Scientist: The target is a GST N-terminal domain-containing protein from Clostridia bacterium.

Target sequence: MLKLYGTTACPSCRRVLEFARKHNIEVEEKDISTDEQSVKEVLEIGGKRQVPLLVDESANISMYESEEIIDYLKQKYVKEDSLLD

Starting minibinder: SPSAKEVRRMVDETVEELESKFLKWAEEKGELESAKKKKKVKIDEKNEILNLKVELTAGKEEFVLKLEDVPLKEAAKDLQFLIPFNDIMMN

Predicted complex (target, then binder):
């Protein structure tokens, strides 16, 4: 299960969500602007007060930085055929 | 569309507000002595793009606020986002 902590008011968060949508990668959005528990989870899981934060529970991995998140999604969840689009 | 000079002024004003709020927060947490502030600002006039990174640390706490490849014409809107975001993360 992929979770993305952030908010759509955040430009970097929108960049990740647009990439995921483009490649049909299903991501559960955890909105830190409306959910105080999600704010706590960002700090507890990632260790910093920063968004976006990606959590891949199937791989027990979390990461900050939109560029790293997109590279990770590209490597693990995007098939070679769709990268040519 | 705002000039690079005008965008730099907006950045400086926003960062000052972020840093002021952070120092007040750090003082309330008893971490003012450990507080550190870093900023990196890049305005690419040719491509009309802003990059901003603000790192604020106190004790074990780390706040990171970024604007990545934001068009200068959107700078005012996206800079205005950083203040309420910072407020949310300070809770």

Colleague: All the structures and binding changes discussed here are computed predictions rather than measurements.

Scientist: What happens with glutamate 62 to threonine, lysine 66 to phenylalanine and leucine 67 to tyrosine, all in the binder's third strand?

Colleague: The variant scores far below the starting design, our reference. Originally, binder Glu62 rests against target Lys48 and shares a backbone hydrogen bond with target Arg49, while binder Lys66 forms a salt bridge with target Glu65 and binder Leu67 touches target Pro11. The variant cannot be placed reliably on the target, and no single edit can be blamed.

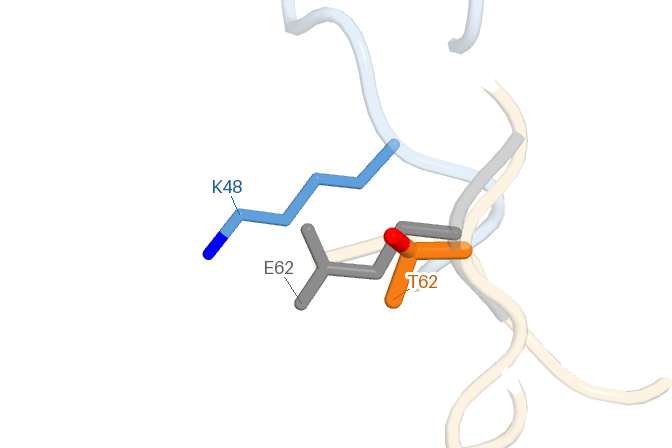
Glutamate 62 to threonine, overlaid on the reference pose, with the old side chain gray, the new one orange and target Lys48 blue. The close-ups each come from a single predicted structure, whose polar contacts are dashed; the discussion ignores those that don't recur across predictions.

Scientist: How about glutamate 61 to tyrosine and glutamate 62 to proline in that strand, with glutamate 68 to glycine in the following loop?

Colleague: They are predicted to diminish binding greatly, leaving no dependable binding geometry. The edits remove the binder's salt bridges from Glu61 to target Arg49 and from Glu68 to target Arg15. Proline also lacks a backbone amide hydrogen and may distort the strand, though these effects cannot be separated.

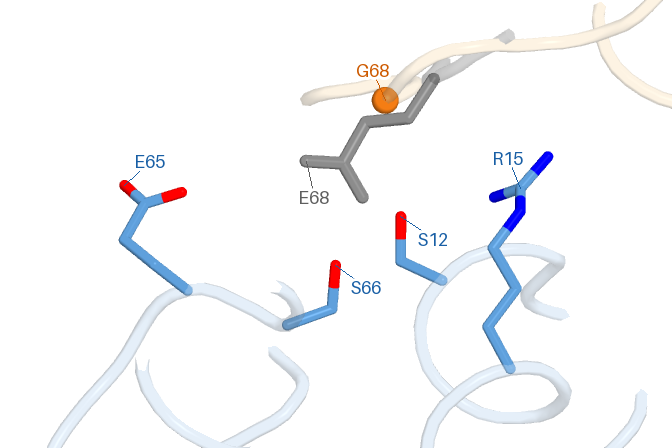
Glutamate 68 to glycine, with target Ser12, Arg15, Glu65 and Ser66.

Scientist: And glutamate 68 to aspartate alone?

Colleague: It scores about level with the reference, which stays. The shorter acid keeps hydrogen bonds to target Ser12 and, through the backbone, Arg15, but loses the Arg15 salt bridge and the bond to target Ser66. Those lost contacts seem dispensable.

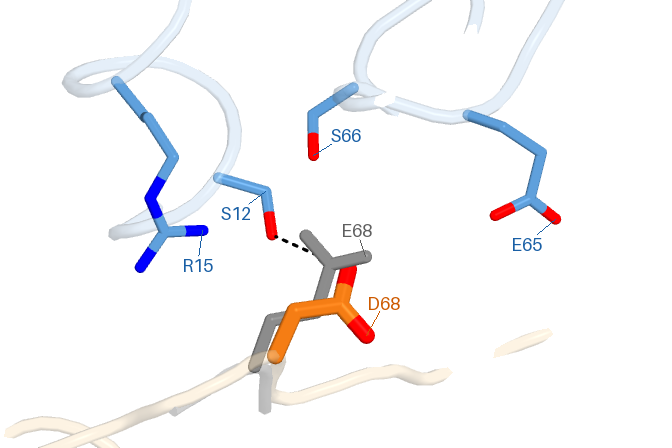
Glutamate 68 to aspartate beside target Ser12, Arg15, Glu65 and Ser66.

Scientist: Suppose glutamate 68 to aspartate comes with glutamate 62 to valine and, in the second helix, asparagine 86 to leucine?

Colleague: The modelled interaction gets much stronger, and this variant becomes the reference. Binder Val62 preserves the contacts with target Lys48 and Arg49. Binder Asp68 hydrogen-bonds to target Ser12 and Ser66 but lets go of Arg15. Binder position 86 has no lasting target contact before or after, although nearby Met89 now reaches target Ile32.

Valine suits strands and leucine suits helices, so they may steady the binder's shape. Since the aspartate alone changes little, the gain probably involves one or both, but neither is isolated.

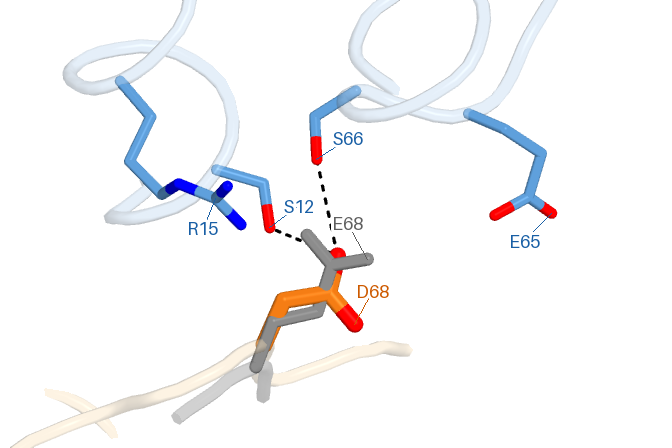
Glutamate 68 to aspartate, shown with target Ser12, Arg15, Glu65 and Ser66.

Scientist: With those edits carried forward, what does phenylalanine 81 to tyrosine do in the second helix?

Colleague: Predicted binding is essentially unchanged, so phenylalanine stays. Its ring lies against target Thr7, Ala9 and Cys10, while tyrosine covers Ala9, Cys10 and Pro11. This patch appears to accept either aromatic ring.

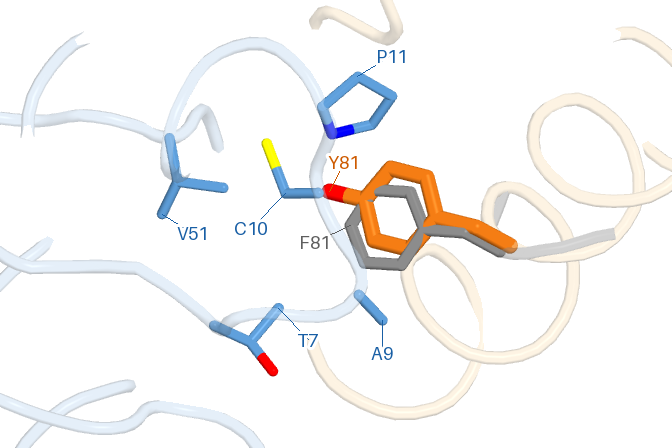
Phenylalanine 81 to tyrosine among target Thr7, Ala9, Cys10, Pro11 and Val51.

Scientist: What about phenylalanine 81 to asparagine?

Colleague: That scores far below the reference. Asparagine only grazes target Ala9 and gives up the packing against Thr7 and Cys10. A small polar side chain probably cannot cover this largely nonpolar surface as a ring does.

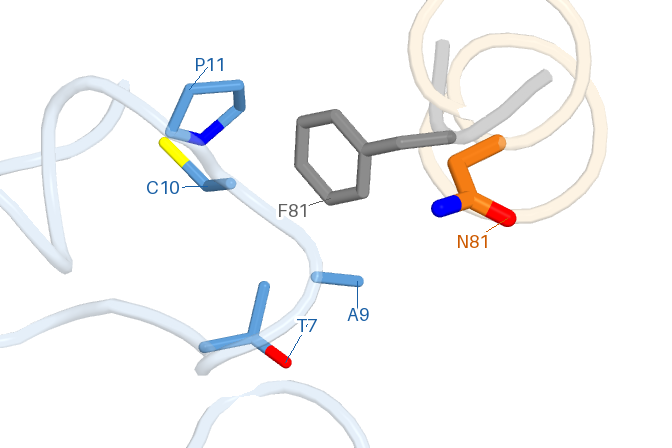
Phenylalanine 81 to asparagine, with target Thr7, Ala9, Cys10 and Pro11.

Scientist: Back in the third strand, how does valine 64 to phenylalanine fare?

Colleague: The modelled interaction gets weaker. The new residue keeps the backbone bond to target Arg49 and the packing against Gln50, and adds contact with Lys48. However, binder Val62 loses its hold on target Lys48 and Arg49. The bulky ring may gain its contact by displacing a neighbour.

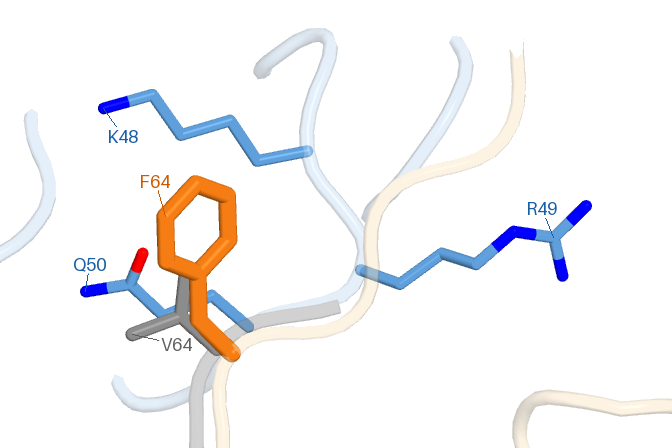
Valine 64 to phenylalanine beside target Lys48, Arg49 and Gln50.

Scientist: What follows from aspartate 78 to asparagine in the second helix?

Colleague: It is predicted to diminish binding sharply. Binder Asp78 sits against target Pro11 and forms a salt bridge with target Arg14. The neutral amide loses that bridge and scarcely reaches the proline. As the side chains are similar in size, the charge probably matters, perhaps in helping to seat the helix.

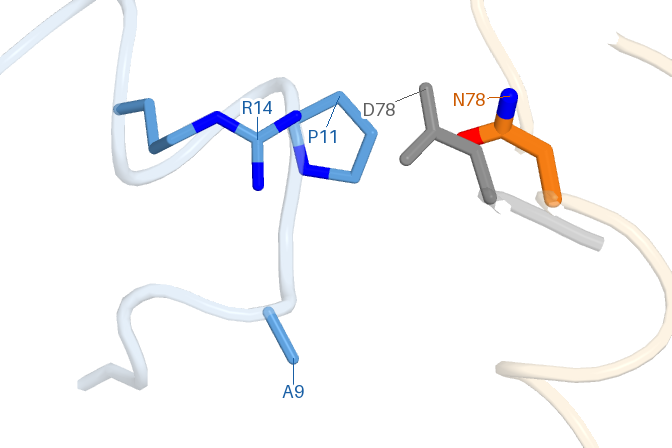
Aspartate 78 to asparagine, with target Ala9, Pro11 and Arg14.

Scientist: Take glutamate 19 to tryptophan in the first helix, lysine 46 to glutamate in a loop, and aspartate 87 to lysine in the second helix. What then?

Colleague: The variant scores below the reference. None of these positions consistently touches the target, before or after. Elsewhere, binder Met89 leaves target Ile32 and binder Asn91 gains a backbone hydrogen bond to target Arg49, but the contacts offer no clear explanation.

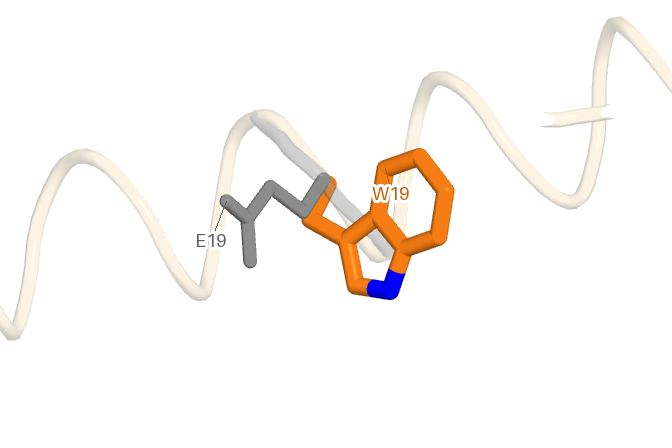
Glutamate 19 to tryptophan, with no target residue close enough to draw.

Scientist: How about glutamate 61 to asparagine and lysine 66 to glutamate in the third strand, plus phenylalanine 85 to leucine in the second helix?

Colleague: Together they make the modelled interaction much weaker. The salt bridges to target Arg49 and Glu65 both disappear. Binder Glu66 hydrogen-bonds to target Gln50 but puts a negative charge beside target Glu65, which now pairs with binder Lys53. Where binder Phe85 spans target Ile32, Gln50 and Val51, leucine reaches only Val51. Poorer charge pairing and reduced packing could both contribute.

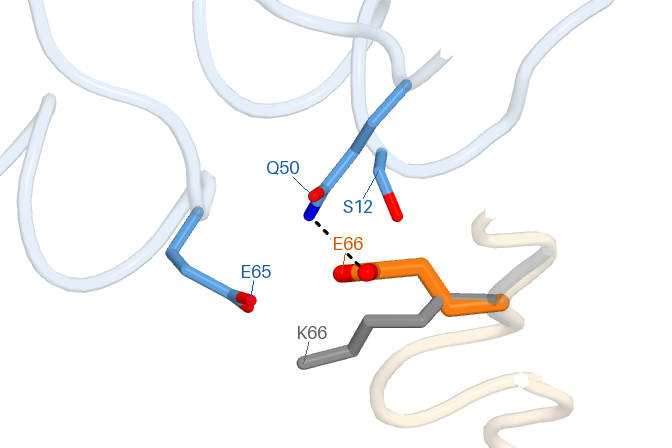
Lysine 66 to glutamate near target Ser12, Gln50 and Glu65.

Scientist: And proline 84 to aspartate, in the second helix?

Colleague: This edit is predicted to boost binding, and the variant becomes the reference. Neither residue makes a sustained target contact, so the effect is probably indirect: removing a proline may let the helix sit more comfortably. Binder Phe81 gains packing against target Pro11, binder Trp25 meets target Arg49, and binder Asp69 gains a backbone hydrogen bond to target Arg15.

Meanwhile, binder Asp68 loses its bond to target Ser12, and binder Asp78 its salt bridge to target Arg14. That bridge alone may therefore not explain the preference for aspartate at 78.

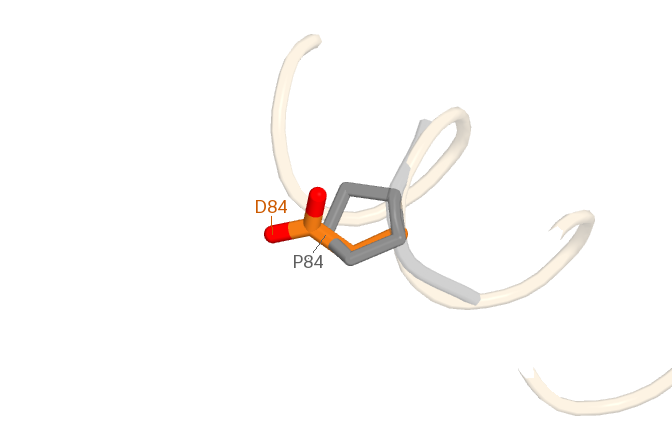
Proline 84 to aspartate, with no target residue near enough to show.

Scientist: From this reference, what do valine 62 to alanine, valine 64 to isoleucine and phenylalanine 81 to valine do?

Colleague: They score far below it, and no trustworthy placement emerges. The edits alter both binder residues that pair with the backbone of target Arg49, and remove the ring covering target Thr7, Ala9, Cys10 and Pro11. Losing the ring is a plausible cause, but the strand edits may share the responsibility.

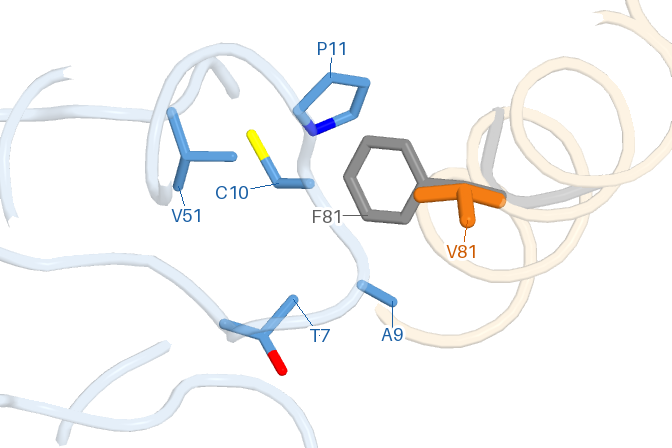
Phenylalanine 81 to valine, overlaid on the reference pose, with target Thr7, Ala9, Cys10, Pro11 and Val51.

Scientist: What does phenylalanine 85 to alanine do by itself?

Colleague: It is predicted to diminish binding severely. Binder Phe85 nestles against target Ile32, Arg49, Gln50 and Val51, and with alanine the binder's position becomes uncertain. A methyl group presumably leaves too much of that space empty, which suggests the ring is an anchor.

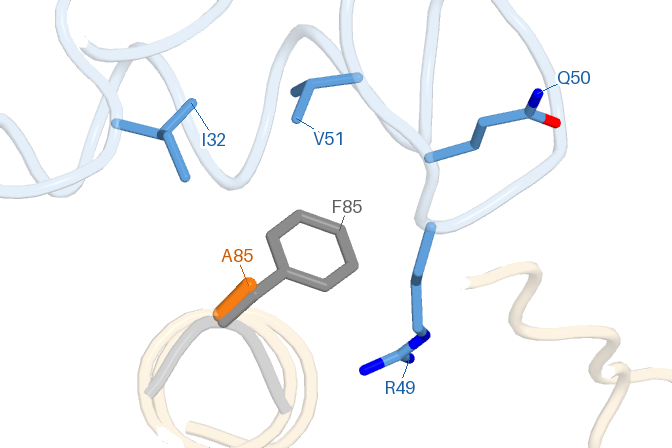
Phenylalanine 85 to alanine, superimposed on the reference pose, with target Ile32, Arg49, Gln50 and Val51.

Scientist: And phenylalanine 63 to glutamine, in the third strand?

Colleague: The modelled interaction holds about steady, and the reference stays. Glutamine lies against target Arg49 as phenylalanine does, and adds a hydrogen bond to its backbone. That bond may offset the loss of the ring, or the ring may contribute little here.

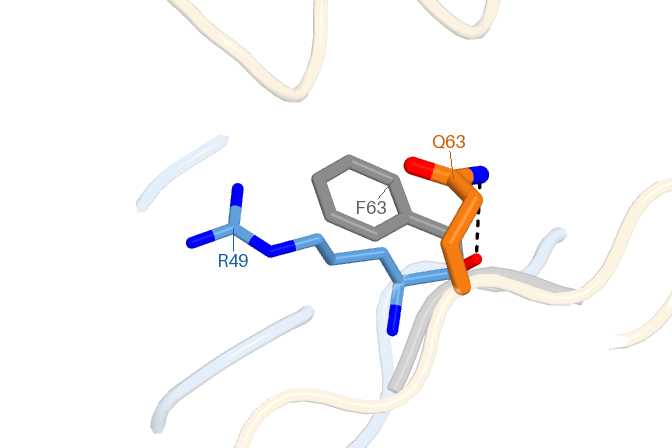
Phenylalanine 63 to glutamine beside target Arg49.

Scientist: What about valine 62 to isoleucine, leucine 67 to valine and phenylalanine 81 to tyrosine?

Colleague: This variant scores on a par with the reference and is not carried forward. Binder Ile62 retains the contacts with target Lys48 and Arg49, and binder Val67 still meets target Pro11. The tyrosine covers target Ala9, Cys10 and Pro11 but misses Thr7, and binder Trp25 leaves target Arg49. These conservative swaps seem to preserve enough of the packing.

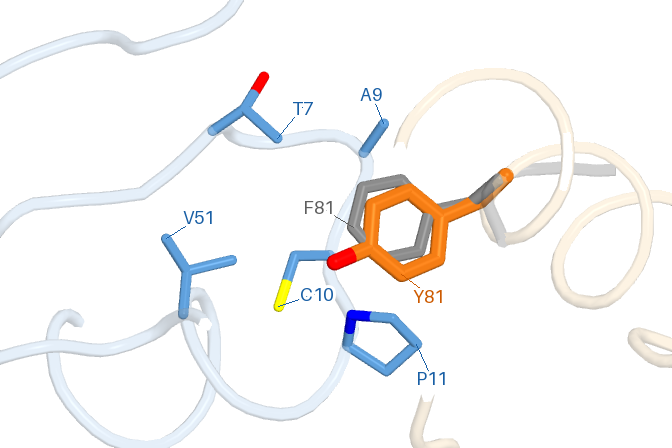
Phenylalanine 81 to tyrosine, with target Thr7, Ala9, Cys10, Pro11 and Val51.

Scientist: Suppose the edits are phenylalanine 63 to methionine, valine 70 to tyrosine in the loop, and phenylalanine 81 to glutamate?

Colleague: The modelled interaction gets far weaker, with no convincing bound arrangement. In the reference, binder Phe63 touches target Arg49, while binder Val70 and Phe81 both touch target Pro11. Putting a charge on the nonpolar patch beneath the Phe81 ring is probably costly, though the other edits could matter too.

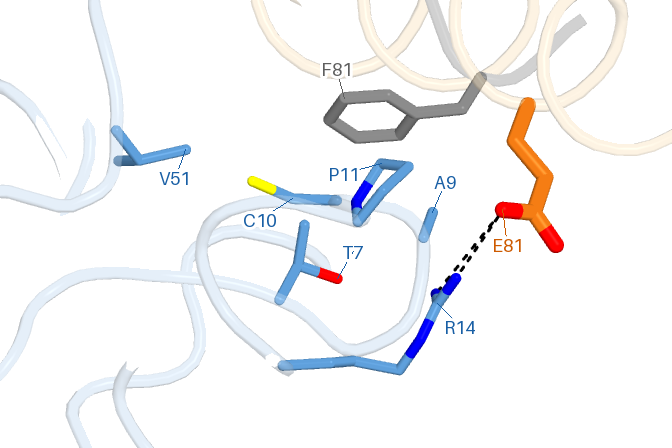
Phenylalanine 81 to glutamate among target Thr7, Ala9, Cys10, Pro11, Arg14 and Val51.

Scientist: How does glutamate 27 to lysine, in the first helix, compare?

Colleague: Predicted binding hardly moves, so the reference stands. Neither side chain has a persistent target contact, which may be why reversing the charge is tolerated.

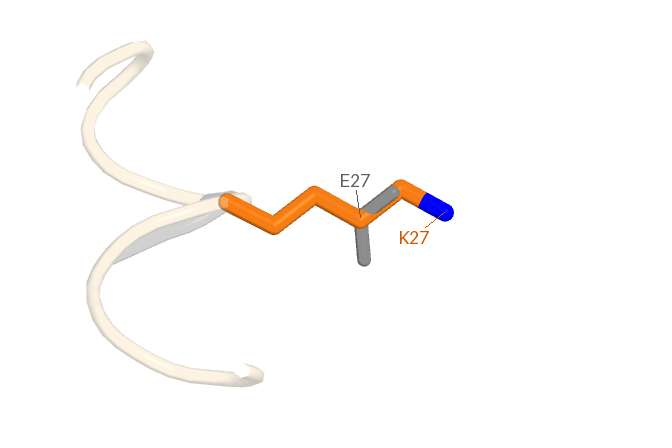
Glutamate 27 to lysine, with no target residue within drawing range.

Scientist: And phenylalanine 81 to leucine?

Colleague: It scores far below the reference. The ring's packing against target Thr7, Ala9, Cys10 and Pro11 gives way to a complex too uncertain to interpret. Since leucine is also hydrophobic and tyrosine is tolerated, this patch seems to need the breadth and flatness of an aromatic ring.

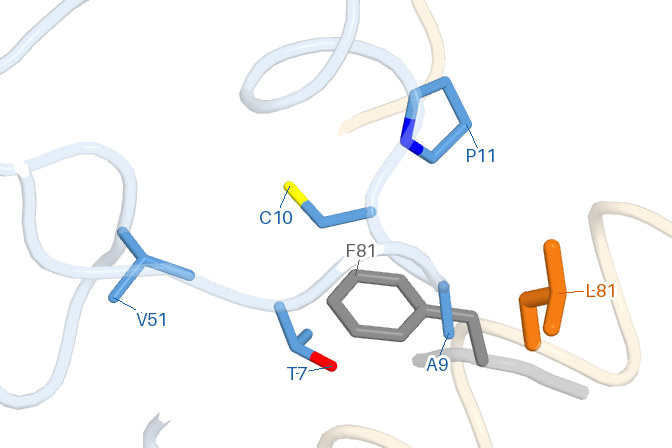
Phenylalanine 81 to leucine beside target Thr7, Ala9, Cys10, Pro11 and Val51.

Scientist: What comes of glutamate 74 to aspartate, lysine 77 to glutamate and aspartate 87 to asparagine, all in the second helix?

Colleague: The modelled interaction stays about as strong, and the reference is retained. Replacing binder Lys77 removes a positive charge near target Arg14, but the glutamate forms no stable contact. The other two positions stay clear of the target, and binder Phe81 loses touch with target Pro11. Relieving the apparent repulsion brings no net gain in this combination.

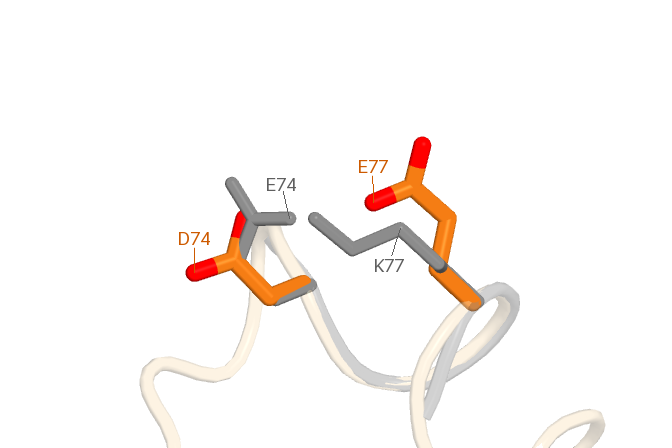
Lysine 77 to glutamate and glutamate 74 to aspartate, with no target residue close enough to appear.

Scientist: Which design comes out best overall?

Colleague: The one carrying glutamate 62 to valine, glutamate 68 to aspartate, proline 84 to aspartate and asparagine 86 to leucine. It scores far above the start, and its interface is predicted with confidence.

Its sequence: SPSAKEVRRMVDETVEELESKFLKWAEEKGELESAKKKKKVKIDEKNEILNLKVELTAGKEVFVLKLDDVPLKEAAKDLQFLIDFLDIMMN

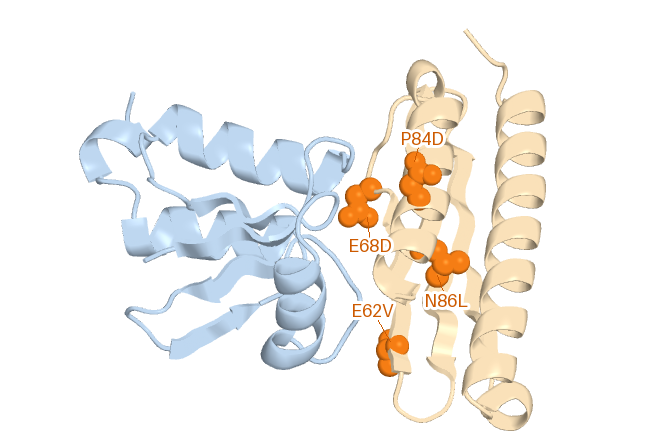
The whole final complex, with the target pale blue, the binder pale orange and the side chains that differ from the start as orange spheres.

Scientist: So what does this target want from a binder?

Colleague: The predictions favor two aromatic anchors on the binder's second helix: phenylalanine or tyrosine at 81, over target Ala9, Cys10 and Pro11, and phenylalanine at 85, against target Ile32, Arg49, Gln50 and Val51. In that helix they also prefer aspartate to asparagine at 78, beside target Pro11, and aspartate to proline at 84, despite its lack of direct contact.

Along the binder's third strand, they favor backbone pairing with target Arg49, using valine or isoleucine at 62 and valine at 64. The salt bridges from binder Glu61 to target Arg49 and from binder Lys66 to target Glu65 look worth keeping, though that evidence comes only from combined edits. There is more freedom at binder position 63, which accepts glutamine, and at 68, which accepts either acid.

The predictions argue against smaller, nonaromatic residues at binder position 81, shrinking 85, neutralizing 78 or crowding the strand with a ring at 64.